# Fitting a nanobody to the helical face of a TPR protein

A binder at this site must cover exposed aromatic and aliphatic side chains while accommodating the charged groups among them. Burying the greasy surface is generally favorable, but taking water away from a charge is costly unless a partner replaces it. The target is a tetratricopeptide TPR_2 repeat protein from Pseudanabaena sp. ABRG5-3, possibly a single domain of it, and the binder is a nanobody of 118 residues.

Target sequence: MYFYLNPQPSYALPQQSPTLISSLDAAALYARGVQKQRKGDFKGAIADYTASIRLNPKNADAYFNRGFVNRIRELGGNL

Starting nanobody: EVQLVESGGGLVQPGGSLRLSCTASGMISSNPVMGWYRQAPGNQRELAATIVNEDVTIYADSVKGRFTISRDKNTVYLQMNSLKPEDTAVYYCHLFMRGPRYTFREYWGQGTQVTVSS

A model of the two together, with the target as the first chain:
């Protein structure tokens, strides 16, 4: 089974909220997602990977890690 | 085209130990995530342990301190110590790997029975 990107932008015109999120660089968001995944915070990890991908859509590891965490959540992988 | 072969299940007394192994063969990408899930009769399949790239391991709370996951290339091991009757389940090997163009593939073993009973 394959998982695909859904790259729809969420915002048409921000006040500042999407712009303020972009002040975090993609690498920092990815790294924070990895730490959340390690601690079992899967919802937080997915959010950080998603934000990282929006800033850098070419980080294959971010897509992979998000896909894995989504899958273990779907399988009832509460930890 | 990818096959997972589990071994090491069996019947053991409470407090005993078992070591599961699972070897993946076929066209496997670099750095797959491998793990073990278990399913007791009438229950949902649940994570027991998984090992991701860079030696990151995740354990279910119910097995922490008793189970140890490790990997050598495409073979994953689960050392199960201090086994309890509630560990009785079918244990499934799981492989999660990259597919083409940011897609993913997953594979499951056929399962190996672990029974903890006096």
């Amino acid at each position: 089974m394959y998982f695909y990107l859904n790259p729809q932008p969420s915002y048409a015109l921000p006040q500042q909220s999407p712009t303020l999120i972009s002040s975090l660089d993609a690498a920092a968001l990815y790294a924070r997602g990895v730490q959340k995944q390690r601690k079992g915070d899967f919802k937080g990890a997915i959010a950080d990977y998603t934000a990282s991908i929006r800033l850098n859509p070419k980080n294959a590891d971010a897509y992979f890690n998000r896909g894995f965490v989504n899958r273990i959540r779907e399988l009832g992988g509460n930890l | 085209e990818v096959q997972l072969v589990e071994s090491g299940g069996g019947l053991v007394q409470p407090g005993g130990s078992l070591r599961l192994s699972c070897t993946a063969s076929g066209m496997i990408s670099s750095n797959p995530v491998m793990g073990w899930y278990r399913q007791a009769p009438g229950n949902q399949r649940e994570l027991a342990a998984t090992i991701v790239n860079e030696d990151v391991t995740i354990y279910a709370d119910s097995v922490k301190g008793r189970f140890t996951i490790s990997r050598d290339k495409n073979t994953v091991y689960l050392q199960m110590n201090s086994l309890k009757p509630e560990d009785t389940a079918v244990y499934y090997c799981h492989l999660f790997m990259r597919g083409p163009r940011y897609t993913f593939r997953e594979y499951w073993g056929q399962g190996t029975q672990v029974t903890v009973s006096s």

All structures and binding effects described here are computed by a model, and none is measured at the bench. Residues are numbered sequentially along each chain, without an antibody numbering scheme.

In the starting model, binder V33, T50, V52 and F96 gather around target F68, while CDR3 covers target Y63 and F64. Binder R98 and E106 form salt bridges with target D61 and R71, respectively. Framework residues Y37 and W108 rest on target L75. Each trial alters the incumbent, the best design so far, and is compared with it.

## 1. D55→Q

Predicted binding is essentially unchanged by D55→Q in CDR2. Neither side chain keeps a steady contact with the target, so removing the negative charge probably has little to act on. The starting design remains the incumbent.

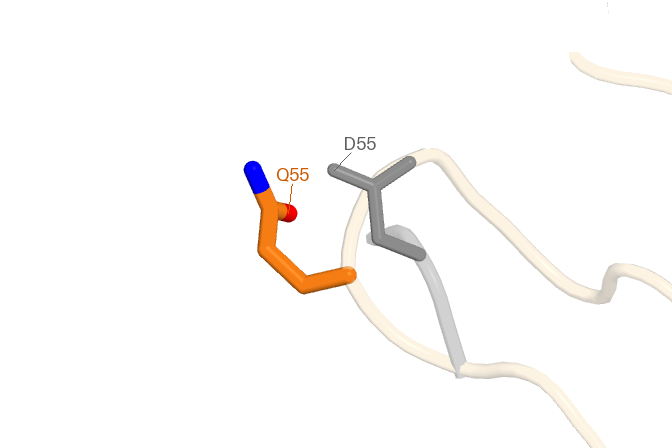
D55→Q, with no target residue near enough to draw; close-ups show the old side chain in gray, the new one in orange and target residues in blue. Only one of the repeated predictions is pictured each time, with dashes for its possible hydrogen bonds; a bond that most other predictions lack is treated as absent in the text.

## 2. F96→A

F96→A in CDR3 is predicted to be tolerated, though it is not carried forward. The phenylalanine lies against target F64, G67, F68 and R71, whereas alanine reaches only F64. Elsewhere, binder F104 meets target F68, binder L47 makes a backbone hydrogen bond with target L75, and binder D61 touches target L79, while binder V56 leaves target R38. These adjustments may compensate for the missing ring.

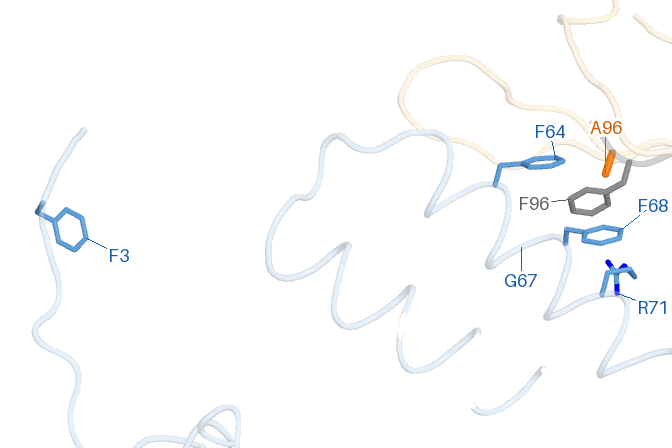
F96→A with target F3, F64, G67, F68 and R71.

## 3. E106→K

The charge reversal E106→K in CDR3 has no clear predicted effect. Glutamate packs against target R71 and forms a salt bridge with it, while lysine finds no stable partner. The nanobody also docks differently, so this result says little about the bridge's value in the original pose. The incumbent keeps E106.

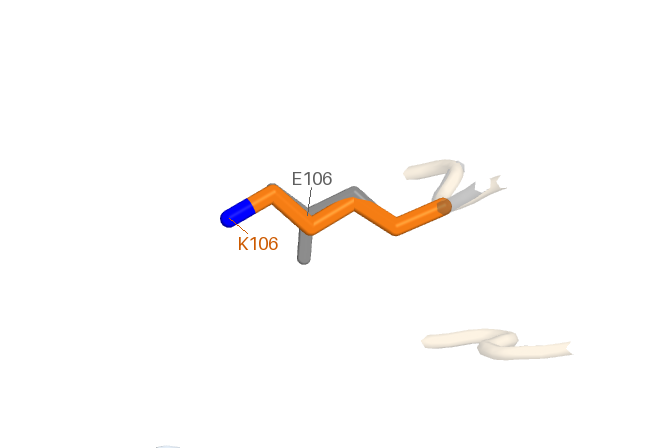
E106→K, with the old binder laid onto the new pose and no target residue within drawing range.

## 4. Y59→A

With Y59→A in CDR2, predicted binding stays about level. The tyrosine has no lasting target contact, and alanine only grazes target L79. Binder F96 loses its packing on target R71, apparently at little cost. The substitution is not kept.

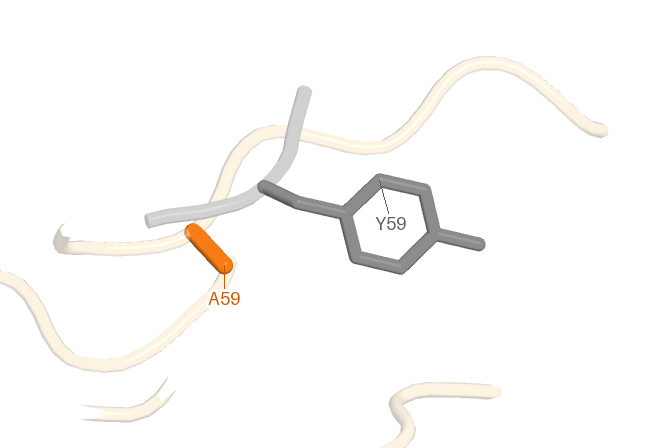
Y59→A, with no target residue close enough to show.

## 5. V33→A

V33→A in CDR1 is predicted to improve binding. Valine touches target F64 and F68, while alanine retains only F68, so added contact cannot explain the gain. One possibility is that the branched valine crowds these rings and a lone methyl group lets the surfaces settle together. The A33 design becomes the incumbent.

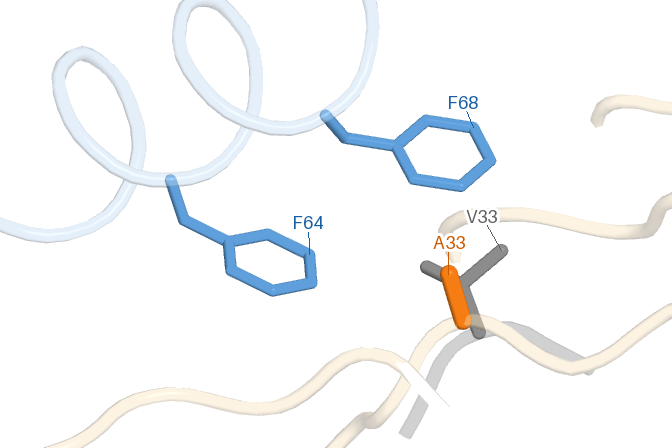
V33→A beside target F64 and F68.

## 6. N31→G

The predicted effect of N31→G in CDR1 is neutral. Asparagine and glycine both just brush target F64, which suggests that the amide adds little to the interface. The incumbent stands.

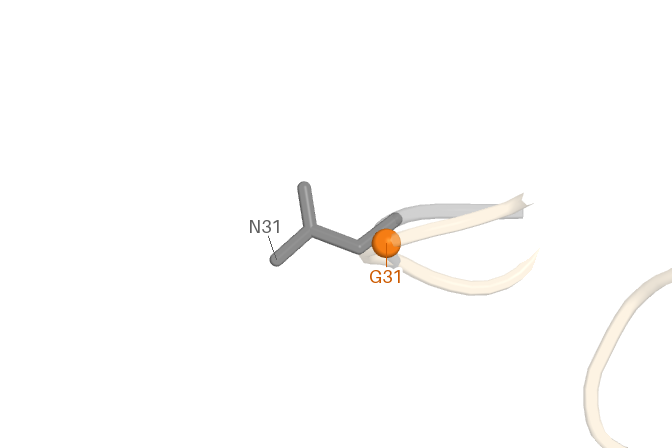
N31→G, with no target residue near enough to appear.

## 7. F96→L

Predicted binding is weaker with F96→L. The pose shifts, and leucine keeps target F68 and R71 and reaches I72, but gives up F64 and G67. Binder T50 also leaves target F68, and binder F104 leaves target Y63. Since alanine is tolerated, albeit in the starting design, simple loss of bulk is a poor explanation. A branched side chain may neither fit like the flat ring nor leave room for neighbors to compensate. F96 stays.

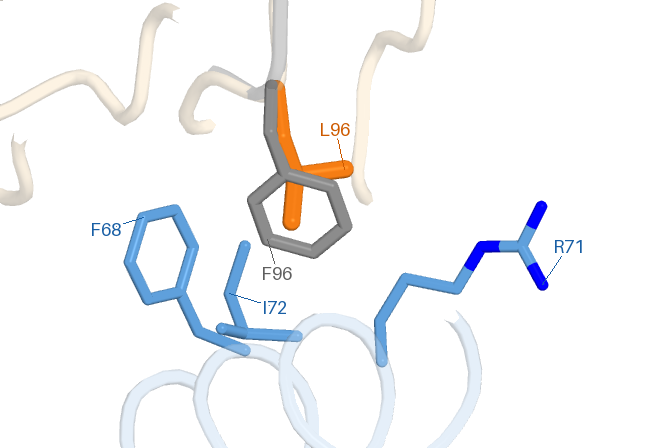
F96→L with target F68, R71 and I72, the old binder laid onto the new pose.

## 8. F96→Q

F96→Q is predicted to impair binding severely. Glutamine still touches target F64 and F68 but loses G67 and R71, and binder F104 again parts from target Y63. The likely cost is placing an amide between aromatic rings, where it sheds water without finding a hydrogen-bond partner. Alanine would carry no such penalty. The incumbent is retained.

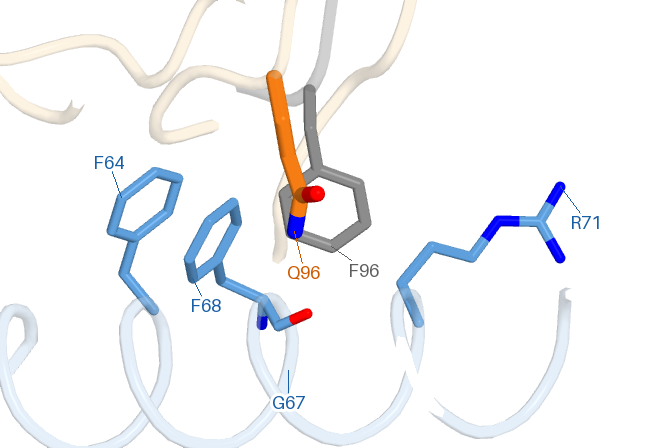
F96→Q among target F64, G67, F68 and R71.

## 9. R98→H

For R98→H in CDR3, the predicted effect is negative. Arginine forms a salt bridge with target D61 and lies against F64. Histidine, shorter and mostly uncharged, packs on target A60 and F64 without the bridge. It may be giving up an interaction and offering too little in return, although this trial cannot separate charge from shape. R98 is kept.

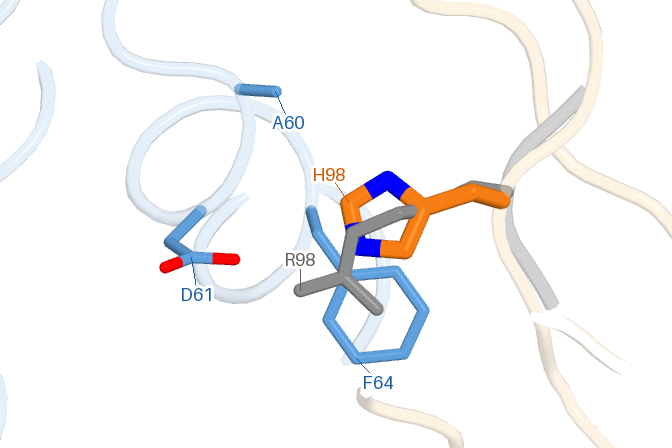
R98→H near target A60, D61 and F64.

## 10. T50→F

T50→F in CDR2 is predicted to be damaging. Both residues pack on target F68, and binder L47 even gains a contact with target I72, so the contacts do not account for the decline. A bulky ring may fit poorly where threonine already reaches the target. The incumbent keeps T50.

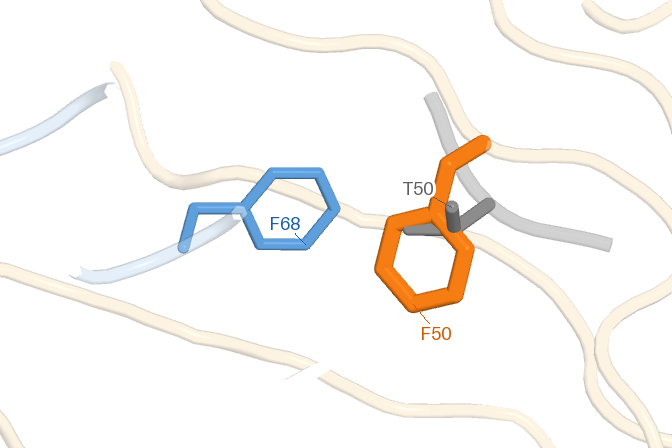
T50→F against target F68.

## 11. R98→L

Predicted binding holds steady with R98→L. Leucine gives up the salt bridge to target D61 and the contact with F64, settling on Y63 instead. Binder A33 now meets target F64, and binder V56 meets target V34. The bridge thus appears replaceable, perhaps because leucine brings nonpolar packing that histidine does not. With no net gain, the incumbent is unchanged.

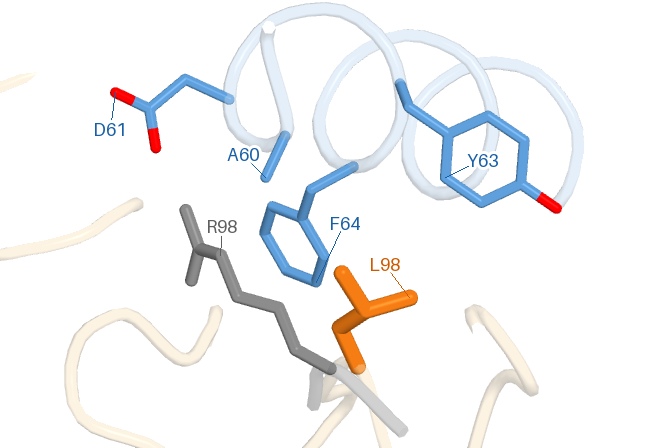
R98→L with target A60, D61, Y63 and F64.

## 12. N53→D/F96→E

N53→D/F96→E, in CDR2 and CDR3, makes predicted binding much weaker. Binder position 53 loses its faint contact with target N65. E96 forms a salt bridge with target R71 and touches F64 and F68, but no longer G67. Binder F104 trades target Y63 and G67 for R71, and binder I58 reaches target I72.

A carboxylate among aromatic rings plausibly costs more than the new bridge repays. That would agree with the glutamine result, but the two substitutions are not tested separately. Neither is kept.

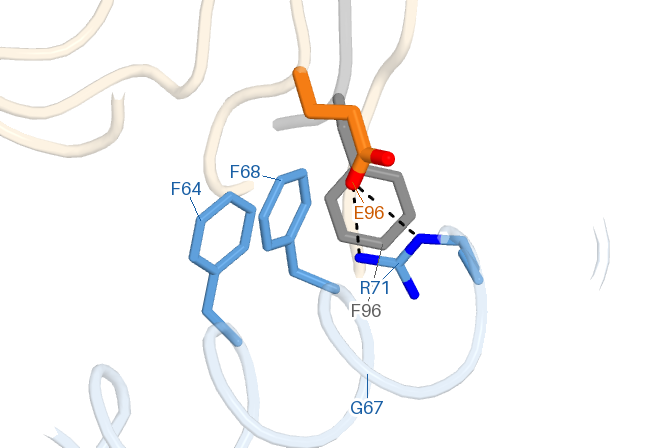
F96→E, one substitution of the pair, with target F64, G67, F68 and R71.

## 13. S30→G

S30→G in CDR1 is predicted to be tolerated. Neither residue holds a contact with the target, and any extra loop flexibility from glycine seems to matter little. The A33 design remains the incumbent.

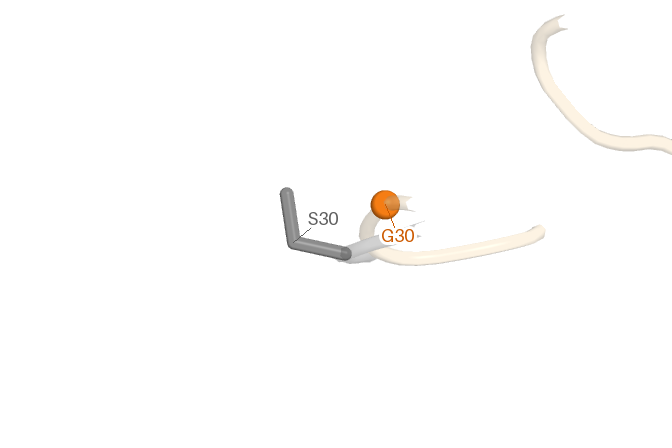
S30→G, with no target residue in drawing range.

## 14. I58→W

I58→W in CDR2 is predicted to be advantageous. Isoleucine touches target F42, and tryptophan extends that coverage to the loop residue G40. Glycine has no side chain, so a broad ring can lie close to its backbone.

Binder A33 also gains target F64, binder L47 gains target I72, and binder D55 forms a backbone hydrogen bond to target R38, although binder F104 loses target Y63. The benefit may therefore come from better seating of the whole face. The new incumbent carries A33 and W58.

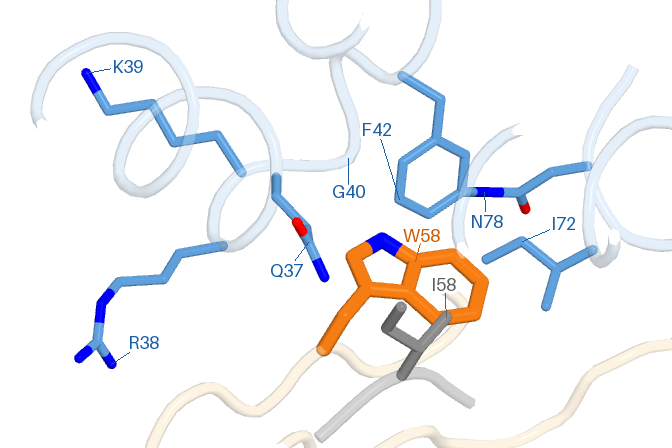
I58→W with target Q37, R38, K39, G40, F42, I72 and N78.

## 15. F96→R/F104→I

The CDR3 pair F96→R/F104→I is predicted to be highly damaging. In the incumbent, both rings pack on target F64 and G67, with F96 also covering F68 and R71. The variant yields no reliable docking arrangement, so its contacts cannot be described. Losing both rings while introducing a positive charge near target R71 is a plausible cause, but the effect cannot be divided between the substitutions. Both are discarded.

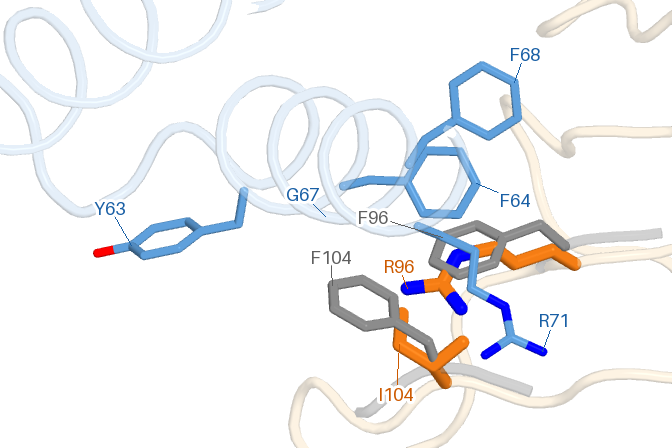
F96→R/F104→I with target Y63, F64, G67, F68 and R71.

## 16. E106→I

Predicted binding is far weaker with E106→I. Isoleucine packs against target R71 but cannot replace the salt bridge, and may shield the arginine from water while leaving its charge unpaired. Lysine also lacks the bridge and is tolerated, but in an earlier design and a different pose, without steady contact with R71. The penalty may thus be specific to a nonpolar group beside that charge. E106 stays.

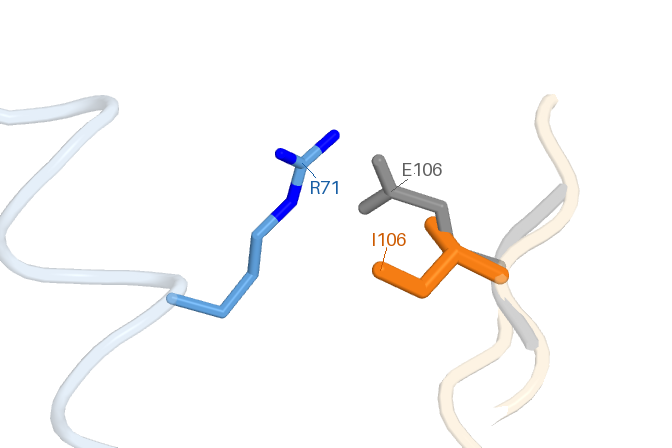
E106→I beside target R71.

## 17. W58→T/Y102→W

W58→T/Y102→W, in CDR2 and CDR3, leaves predicted binding much the same. Threonine loses target G40 but keeps F42 and hydrogen-bonds to the backbone of Q37. W102 packs on target A60 and Y63 just as tyrosine does, and binder L47 moves from target I72 to F42. The hydrogen bond may offset the lost ring surface, though W102 could also contribute. The incumbent is retained.

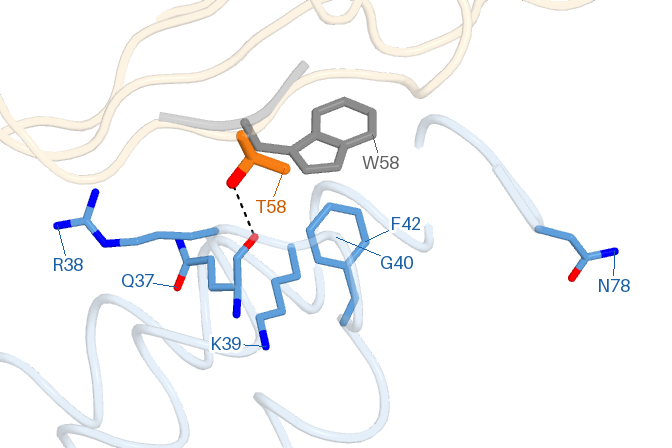
W58→T, one substitution of the pair, with target Q37, R38, K39, G40, F42 and N78.

## 18. H94→Y/E106→D

Predicted binding is stronger with H94→Y/E106→D in CDR3. Histidine only skims target F68 and L75, whereas tyrosine packs properly on L75. Aspartate preserves the salt bridge to target R71 with a shorter side chain, and binder V52 gains target F64. Fuller coverage of the leucine and a well-placed charge could both help, but neither substitution is isolated. The pair is carried forward.

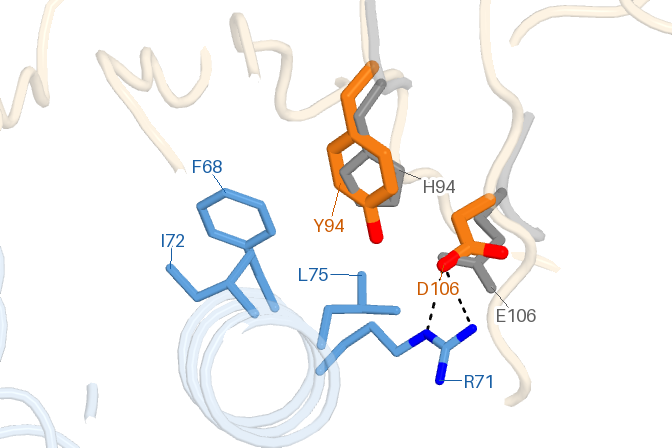
H94→Y/E106→D with target F68, R71, I72 and L75.

## The final design

The best design overall carries V33→A/I58→W/H94→Y/E106→D. Its predicted binding is much stronger than that of the starting nanobody, and its interface is modelled with confidence.

Final sequence: EVQLVESGGGLVQPGGSLRLSCTASGMISSNPAMGWYRQAPGNQRELAATIVNEDVTWYADSVKGRFTISRDKNTVYLQMNSLKPEDTAVYYCYLFMRGPRYTFRDYWGQGTQVTVSS

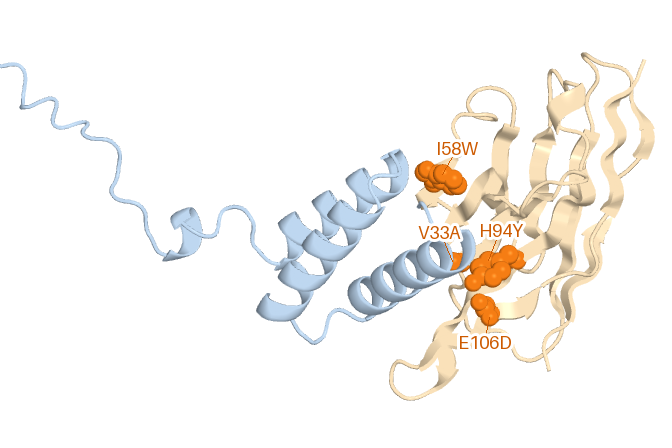
The whole final complex, with the target in pale blue, the binder in pale orange and side chains that differ from the start as orange spheres.

## What this target wants from a binder

The predictions favor close, uncrowded packing around target F64 and F68. Binder F96 sits at the center, supported by F104, V52, T50 and a small alanine at 33. Alanine at 96 is tolerated in the starting design, but leucine and glutamine fare worse than the ring, as do both pairs that put a charge there. Phenylalanine at 50 is also disfavored.

Around this core, the models favor tryptophan over isoleucine at binder 58, against target F42, although threonine does comparably when paired with W102. Binder Y37, Y94 and W108 cover target L75, binder L47 meets target I72 and L79, and binder D55 and V56 engage target R38.

In this pose, the predictions favor an acidic side chain at binder 106 facing target R71, and strongly disfavor isoleucine there. Binder 98 can use arginine to pair with target D61 or leucine to pack on target Y63, while histidine is best avoided. The substitutions tried at binder 30, 31, 55 and 59, which have little or no target contact when tested, make little predicted difference.